# Side-chain changes in a nanobody against a MarR family regulator

A phenylalanine, set beside a tyrosine in a loop, marks this site on a MarR family transcriptional regulator from Cytophagales. Nearby helices add acidic residues, a lysine and two leucines. All structures and binding outcomes here were computed, and none was measured in an assay.

Target sequence: MTEQEFTILDELYFLTSYQDLSEAVGLEEAALLNSLKSLLEKKWIRCYKEADQELPYEDTDLEKDYARYYYLASKEGLLKHNQQ

Starting nanobody: QVQLVESGGGSVQAGGSLRLSCAASGSTSSIYIMGWFRQAPGKEREGVAALNVRRGRTYYANSVKGRFTVSLDNAKNTVYLQMNSLKPEDTALYYCAALVDLDSVPVDYGDFDYWGQGTQVTVSA

In silico complex, binder last:
Amino acid sequence: MTEQEFTILDELYFLTSYQDLSEAVGLEEAALLNSLKSLLEKKWIRCYKEADQELPYEDTDLEKDYARYYYLASKEGLLKHNQQ
Amino acid sequence: QVQLVESGGGSVQAGGSLRLSCAASGSTSSIYIMGWFRQAPGKEREGVAALNVRRGRTYYANSVKGRFTVSLDNAKNTVYLQMNSLKPEDTALYYCAALVDLDSVPVDYGDFDYWGQGTQVTVSA
Repeated sequence: MTEQEFTILDELYFLTSYQDLSEAVGLEEAALLNSLKSLLEKKWIRCYKEADQELPYEDTDLEKDYARYYYLASKEGLLKHNQQ
Repeated sequence: QVQLVESGGGSVQAGGSLRLSCAASGSTSSIYIMGWFRQAPGKEREGVAALNVRRGRTYYANSVKGRFTVSLDNAKNTVYLQMNSLKPEDTALYYCAALVDLDSVPVDYGDFDYWGQGTQVTVSA
């Protein structure tokens, strides 16, 4: 787990819009996008189009739509986070 | 297993304060995140504040930052939510929740492992 990934998970205890996440972590947009891809590929976060509509990894288009999504730490991600 | 019991809800005028309590019992050593959620009529349940009890890290929803404070009394296994500068928009049923450090139970969206019954907070204009 990278330091940036660790910081992002600390902001995802609850379902969080991209805008609120970006403001909270203060990362450059490209760095945040790359970390979100890595976290989603690892299944350490979950991605939502709407509050009640989770998107499986295969159905996301992060390059195009990352700023329109909501993110939530998965239990696996939080267990890994707690072990750091 | 973990049991959570909330208390401290009530009615208050806008600008007032309330302190919610959540007493945890059972296998409390397995808890690593305690959270407060709320649900207003006609709205979805939303996260309000969380405490990572292992690291002391606190998290707040933007709508409550600077007004609400989550804290832990380890001796009593009790988490508090101090709510200051209350607004009518804070009116909701408030739930305490716990996420435990156990690998055996997957958690779906919005679900911590254990939940309290909820305590009502009503803020009148």

Numbering is sequential along each chain and follows no antibody scheme. Changes were made to the baseline, the best binder so far.

## 1. V100I+D101Q+G110S

In the binder's CDR3, D101 hydrogen-bonded to target N82, while V100 grazed target K75 and L79, and G110 grazed L72. Predictions suggested that these changes may render the binder far less potent than the baseline. Q101 lost the hydrogen bond, and I100 and S110 made only marginal contact. The lost bond may have contributed, but no change was isolated.

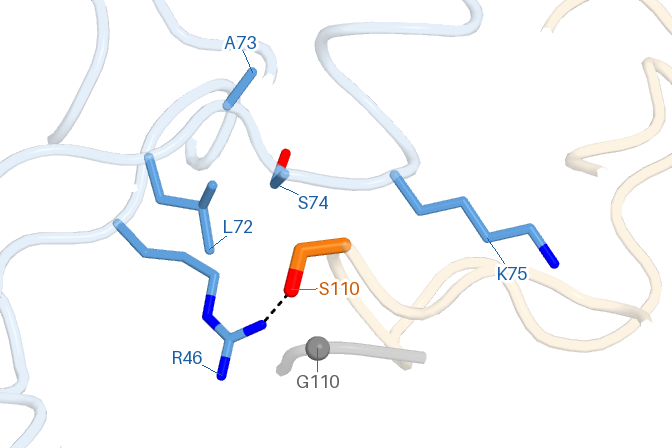
G110S (old side chain gray, new orange) with target R46, L72 and K75 (blue), the old binder overlaid on the new pose. In every panel, a dashed line is a polar contact in that particular model; the text counts only contacts that most of the models share.

## 2. Y109W

Binder Y109 in CDR3 lay against target L15, Y48, A51 and L72 and hydrogen-bonded to the A51 backbone. With tryptophan, modelled binding dropped. W109 found no stable contact, perhaps because its larger ring lacked the hydroxyl and fitted poorly.

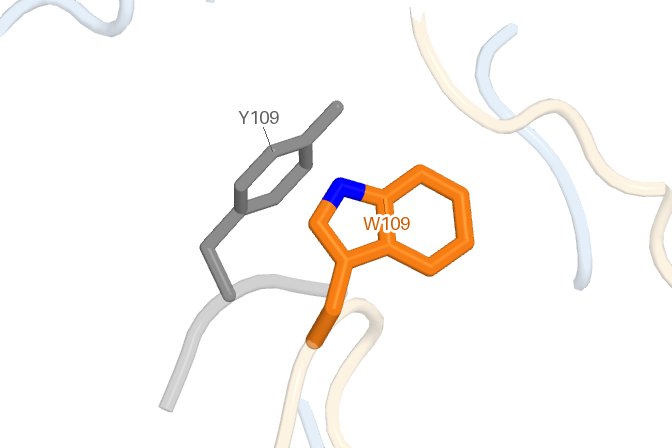
Y109W, with the old binder overlaid on the new pose.

## 3. R57K+G110L

Binder R57 in CDR2 formed salt bridges with target D10 and E11, and G110 brushed target L72. Predicted recognition was poorer than in the baseline. K57 bridged only D10, and L110 remained peripheral. Arginine's broader charged group may span two carboxylates better, although G110L could share responsibility.

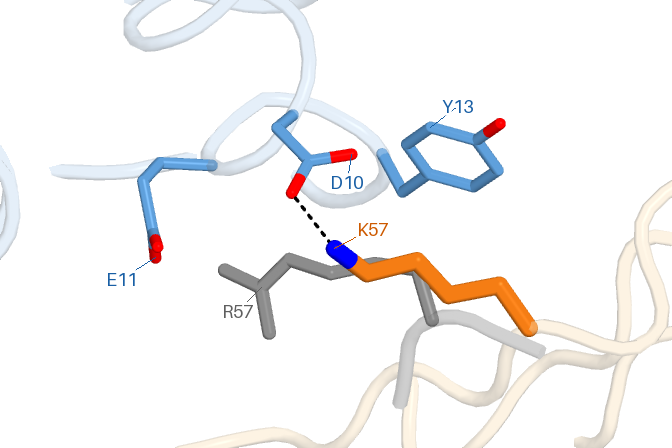
R57K with target D10, E11 and Y13.

## 4. V53T+L99I

Binder V53 in CDR2 had no stable contact, while L99 in CDR3 rested on target L78. Engineered into the baseline, the pair tightened predicted binding and was carried forward. I99 reached target K75 as well as L78, and T53 stayed unengaged. The branched isoleucine may have fitted this helix better, but it was not tested alone.

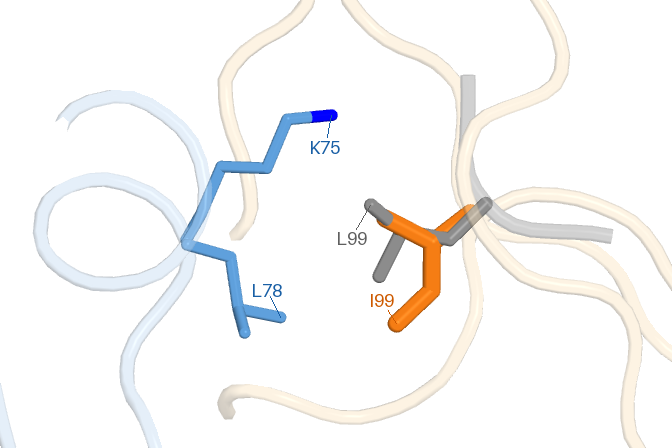
L99I with target K75 and L78.

## 5. I33V

Binder I33 in CDR1 touched target Y13 and L78. Against I33V, the computed advantage went to the baseline. V33 kept Y13 but lost L78, suggesting that it was one carbon too short to reach both.

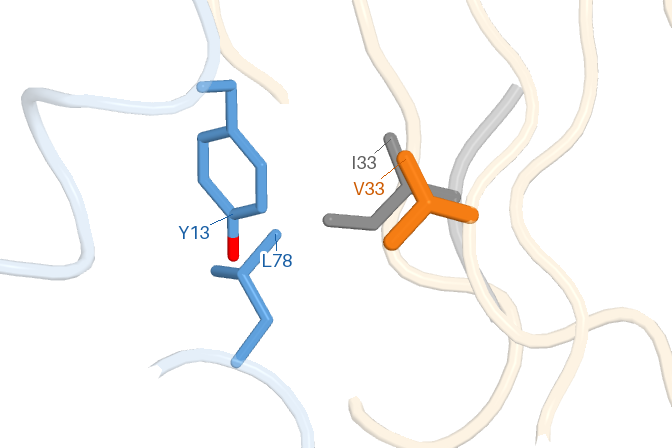
I33V with target Y13 and L78.

## 6. I33V+R55K+V107P

Binder I33 contacted target Y13 and L78, while R55 in CDR2 lay against target F6 and paired with D10. Binder V107 in CDR3 by then had no stable partner. The variant's predicted affinity decreased sharply. V33 again lost L78, K55 turned to the target's Q84 backbone, and P107 stayed unengaged. The decline exceeded that for I33V alone, possibly reflecting the lost salt bridge.

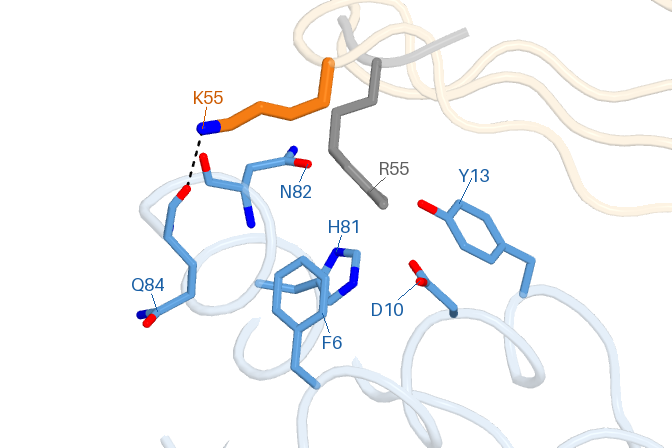
R55K with target F6, D10, H81 and Q84.

## 7. V107P+F112Y

Binder V107 lacked a stable contact, and F112 in CDR3 sat against target F14. Modelling indicated that the pair may make the binder less potent than the baseline. Neither new residue engaged the target steadily, and binder Y32 lost its hydrogen bonds to target H81 and N82. Either these losses or the missing aromatic contact could explain the result.

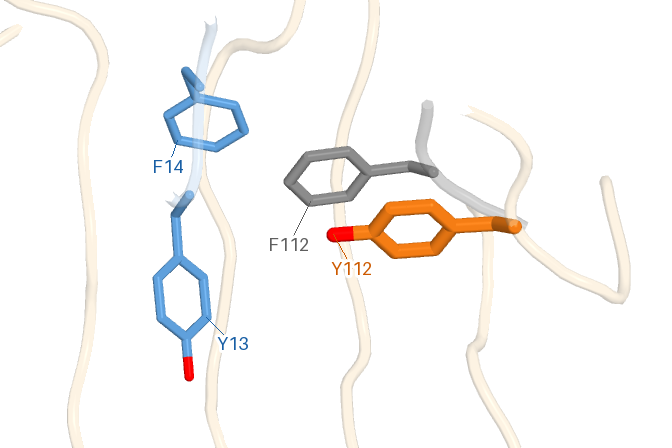
F112Y with target Y13 and F14.

## 8. R54L+D101N+Y109L

Binder R54 in CDR2 and D101 both hydrogen-bonded to target N82, while Y109 now only skimmed target R46 and Y48. When these changes were tried, modelled binding fell steeply. L54 rested on N82, N101 on target L79, and L109 grazed R46. Losing both hydrogen bonds to the asparagine was a plausible cause.

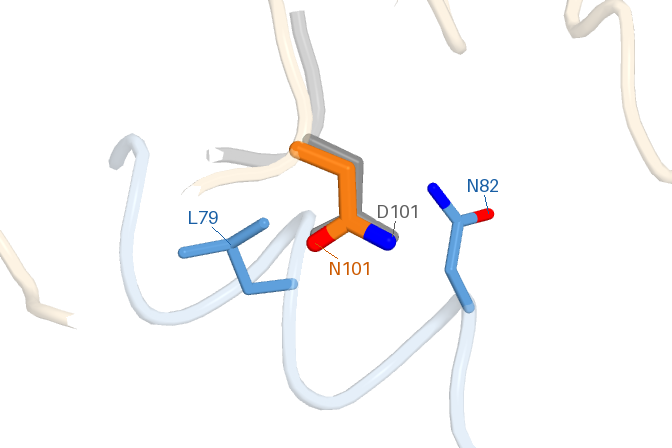
D101N with target L79 and N82.

## 9. A50V+D101L+G110D

Binder A50 in CDR2 nestled against target Y13 and F14, D101 bonded to target N82, and G110 brushed target R46 and L72. Predicted recognition was far poorer than in the baseline. The binder could not be placed reliably, so contacts could not explain the result.

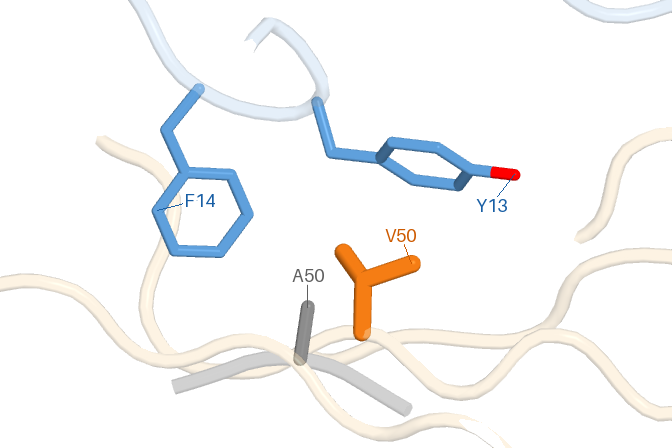
A50V with target Y13 and F14.

## 10. Y32A+R55K+V107P

Binder Y32 in CDR1 lay against target L78 and N82 and hydrogen-bonded to H81 and the N82 backbone. Binder R55 engaged target F6 and D10, and V107 was free. Built into the baseline, the changes roughly preserved predicted binding and were not kept. In a shifted pose, A32 and P107 made marginal contacts and K55 bonded to the target's Q84 backbone. New hydrogen bonds from binder N52 to target N82 and from binder Y59 to target D10 may have offset the losses.

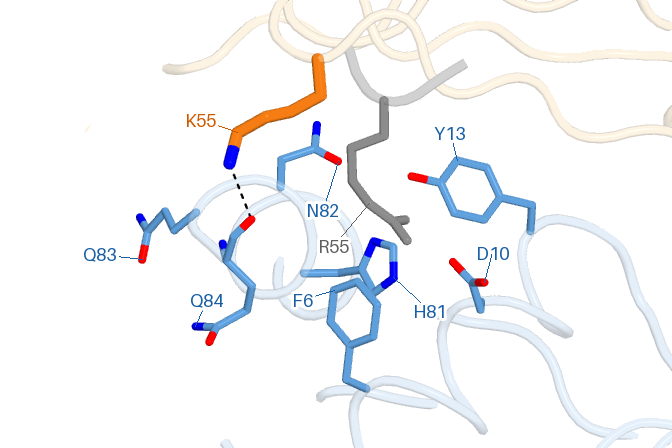
R55K with target F6, D10, N82 and Q84.

## 11. Y32A+V107P+F112Y

Binder Y32 engaged target L78, H81 and N82, F112 touched target F14, and V107 had no stable partner. Against the baseline, the computed advantage went to the variant, and all three changes were carried forward. The pose shifted: A32 sat against N82 and bonded to it through its backbone, P107 met target E76, and Y112 grazed L78. Binder N52 and R54 also closed on N82.

Only Y32A distinguished this variant from trial 7, so alanine helped in this background. Its small size probably let the loops settle around the asparagine.

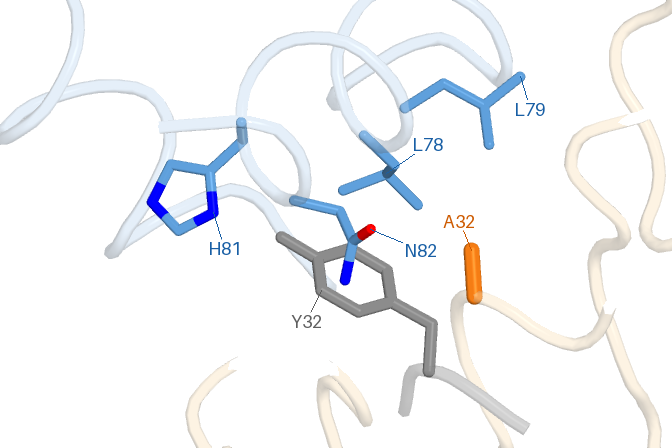
Y32A with target L78, L79, H81 and N82.

## 12. A32Y+I99T+P106D

Binder A32 held target N82, and I99 contacted target K75, L78 and L79. The backbone of P106 in CDR3 bonded to K75. The variant's expected affinity decreased greatly. The pose moved, and although Y32 still touched N82, T99 and D106 had no stable contacts. Added bulk at position 32 and added polarity in CDR3 could each have contributed.

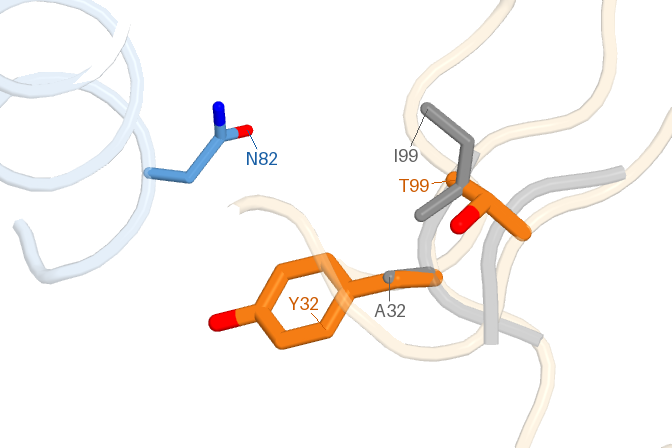
A32Y+I99T with target N82, the old binder overlaid on the new pose.

## 13. P106T

Binder P106 made a backbone hydrogen bond to target K75. By prediction, threonine may leave the binder less potent than the baseline. T106 had no stable contact and neighboring P107 lost target E76, although binder D111 gained contacts with K75. Proline's rigidity probably helped position the loop.

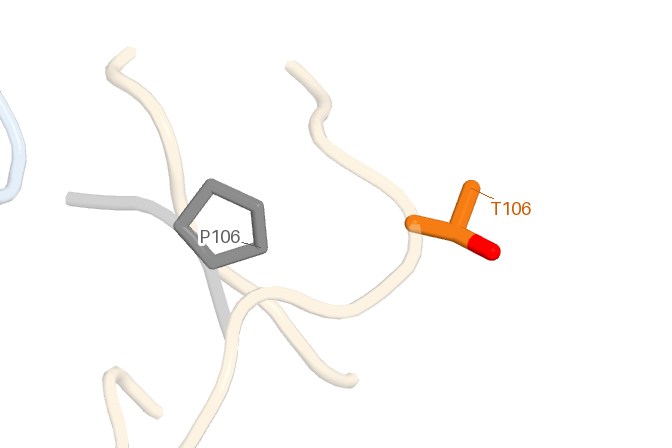
P106T, with the old binder overlaid on the new pose.

## 14. R54G+R55K+I99P

Binder R54 engaged target N82 and Q83, R55 bonded to the target's Q84 backbone, and I99 lay against target K75, L78 and L79. With these changes, modelled binding dropped sharply. The pose shifted and G54 and P99 disengaged, while K55 bonded to the N82 and Q84 backbones. Glycine and proline may have both removed packing and altered loop shape.

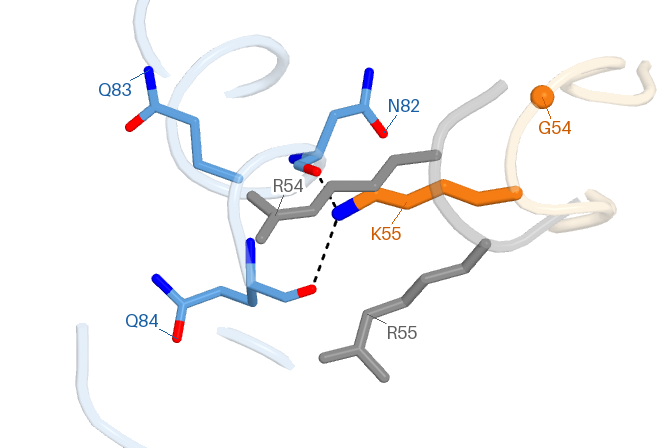
R54G+R55K with target N82, Q83 and Q84.

## 15. Y59L

Binder Y59 in CDR2 hydrogen-bonded to target D10 and touched D10 and Y13. Predicted recognition improved over the baseline, and the change was kept. In a shifted pose, L59 lay against target E11, Y13 and F14. Binder F37 regained F14, and binder R55 regained its salt bridge with D10. The smaller nonpolar side chain apparently suited the aromatic loop well enough to outweigh the lost hydrogen bond.

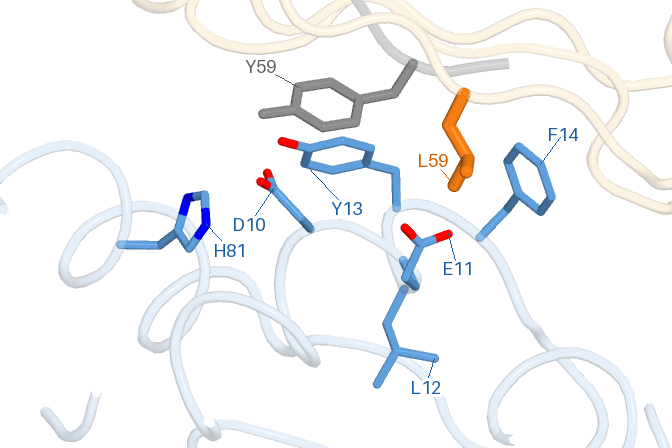
Y59L with target D10, E11, Y13 and F14.

## 16. I33D

Binder I33 rested on target Y13. Introduced into the baseline, I33D greatly loosened predicted binding. D33 left Y13 for a hydrogen bond to target N82, and binder R55 lost its bridge to target D10. A carboxylate was probably a poor substitute for hydrocarbon beside the ring.

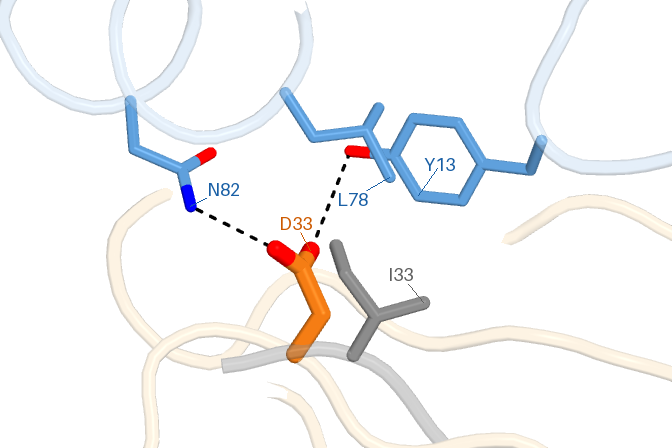
I33D with target Y13, L78 and N82.

## Final design

The best design came from trial 15 and carried Y32A+V53T+Y59L+L99I+V107P+F112Y. It was predicted to bind far better than the starting nanobody, with a confidently modelled interface.

Final nanobody: QVQLVESGGGSVQAGGSLRLSCAASGSTSSIAIMGWFRQAPGKEREGVAALNTRRGRTLYANSVKGRFTVSLDNAKNTVYLQMNSLKPEDTALYYCAAIVDLDSVPPDYGDYDYWGQGTQVTVSA

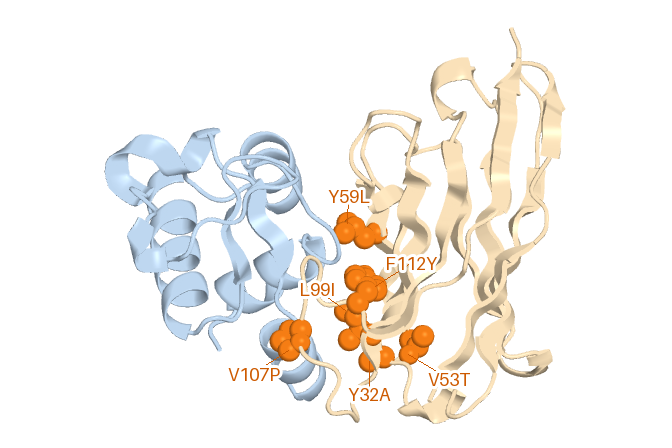
The final complex, with the target pale blue, the binder pale orange and side chains that differ from the start as orange spheres.

## What the target wants from a binder

The predictions favored nonpolar cover for target Y13 and F14, supplied by binder I33, F37, A50 and L59. Single changes supported isoleucine over valine or aspartate at position 33, leucine over tyrosine at 59, and proline over threonine at 106.

Complementary charges surrounded this patch in the favored model: binder R55 and R57 faced target D10 and E11, while binder D111 and D113 paired with target R46 and K75. Binder I99 also lay against K75, and binder N52 hydrogen-bonded to target Y13 and N82. Alanine was preferred at binder position 32 alongside P107 and Y112.

The predictions argued against tryptophan at binder position 109. They also disfavored variants that replaced D101, shortened R57 to lysine, or put threonine or proline at 99, although that evidence came only from combined changes.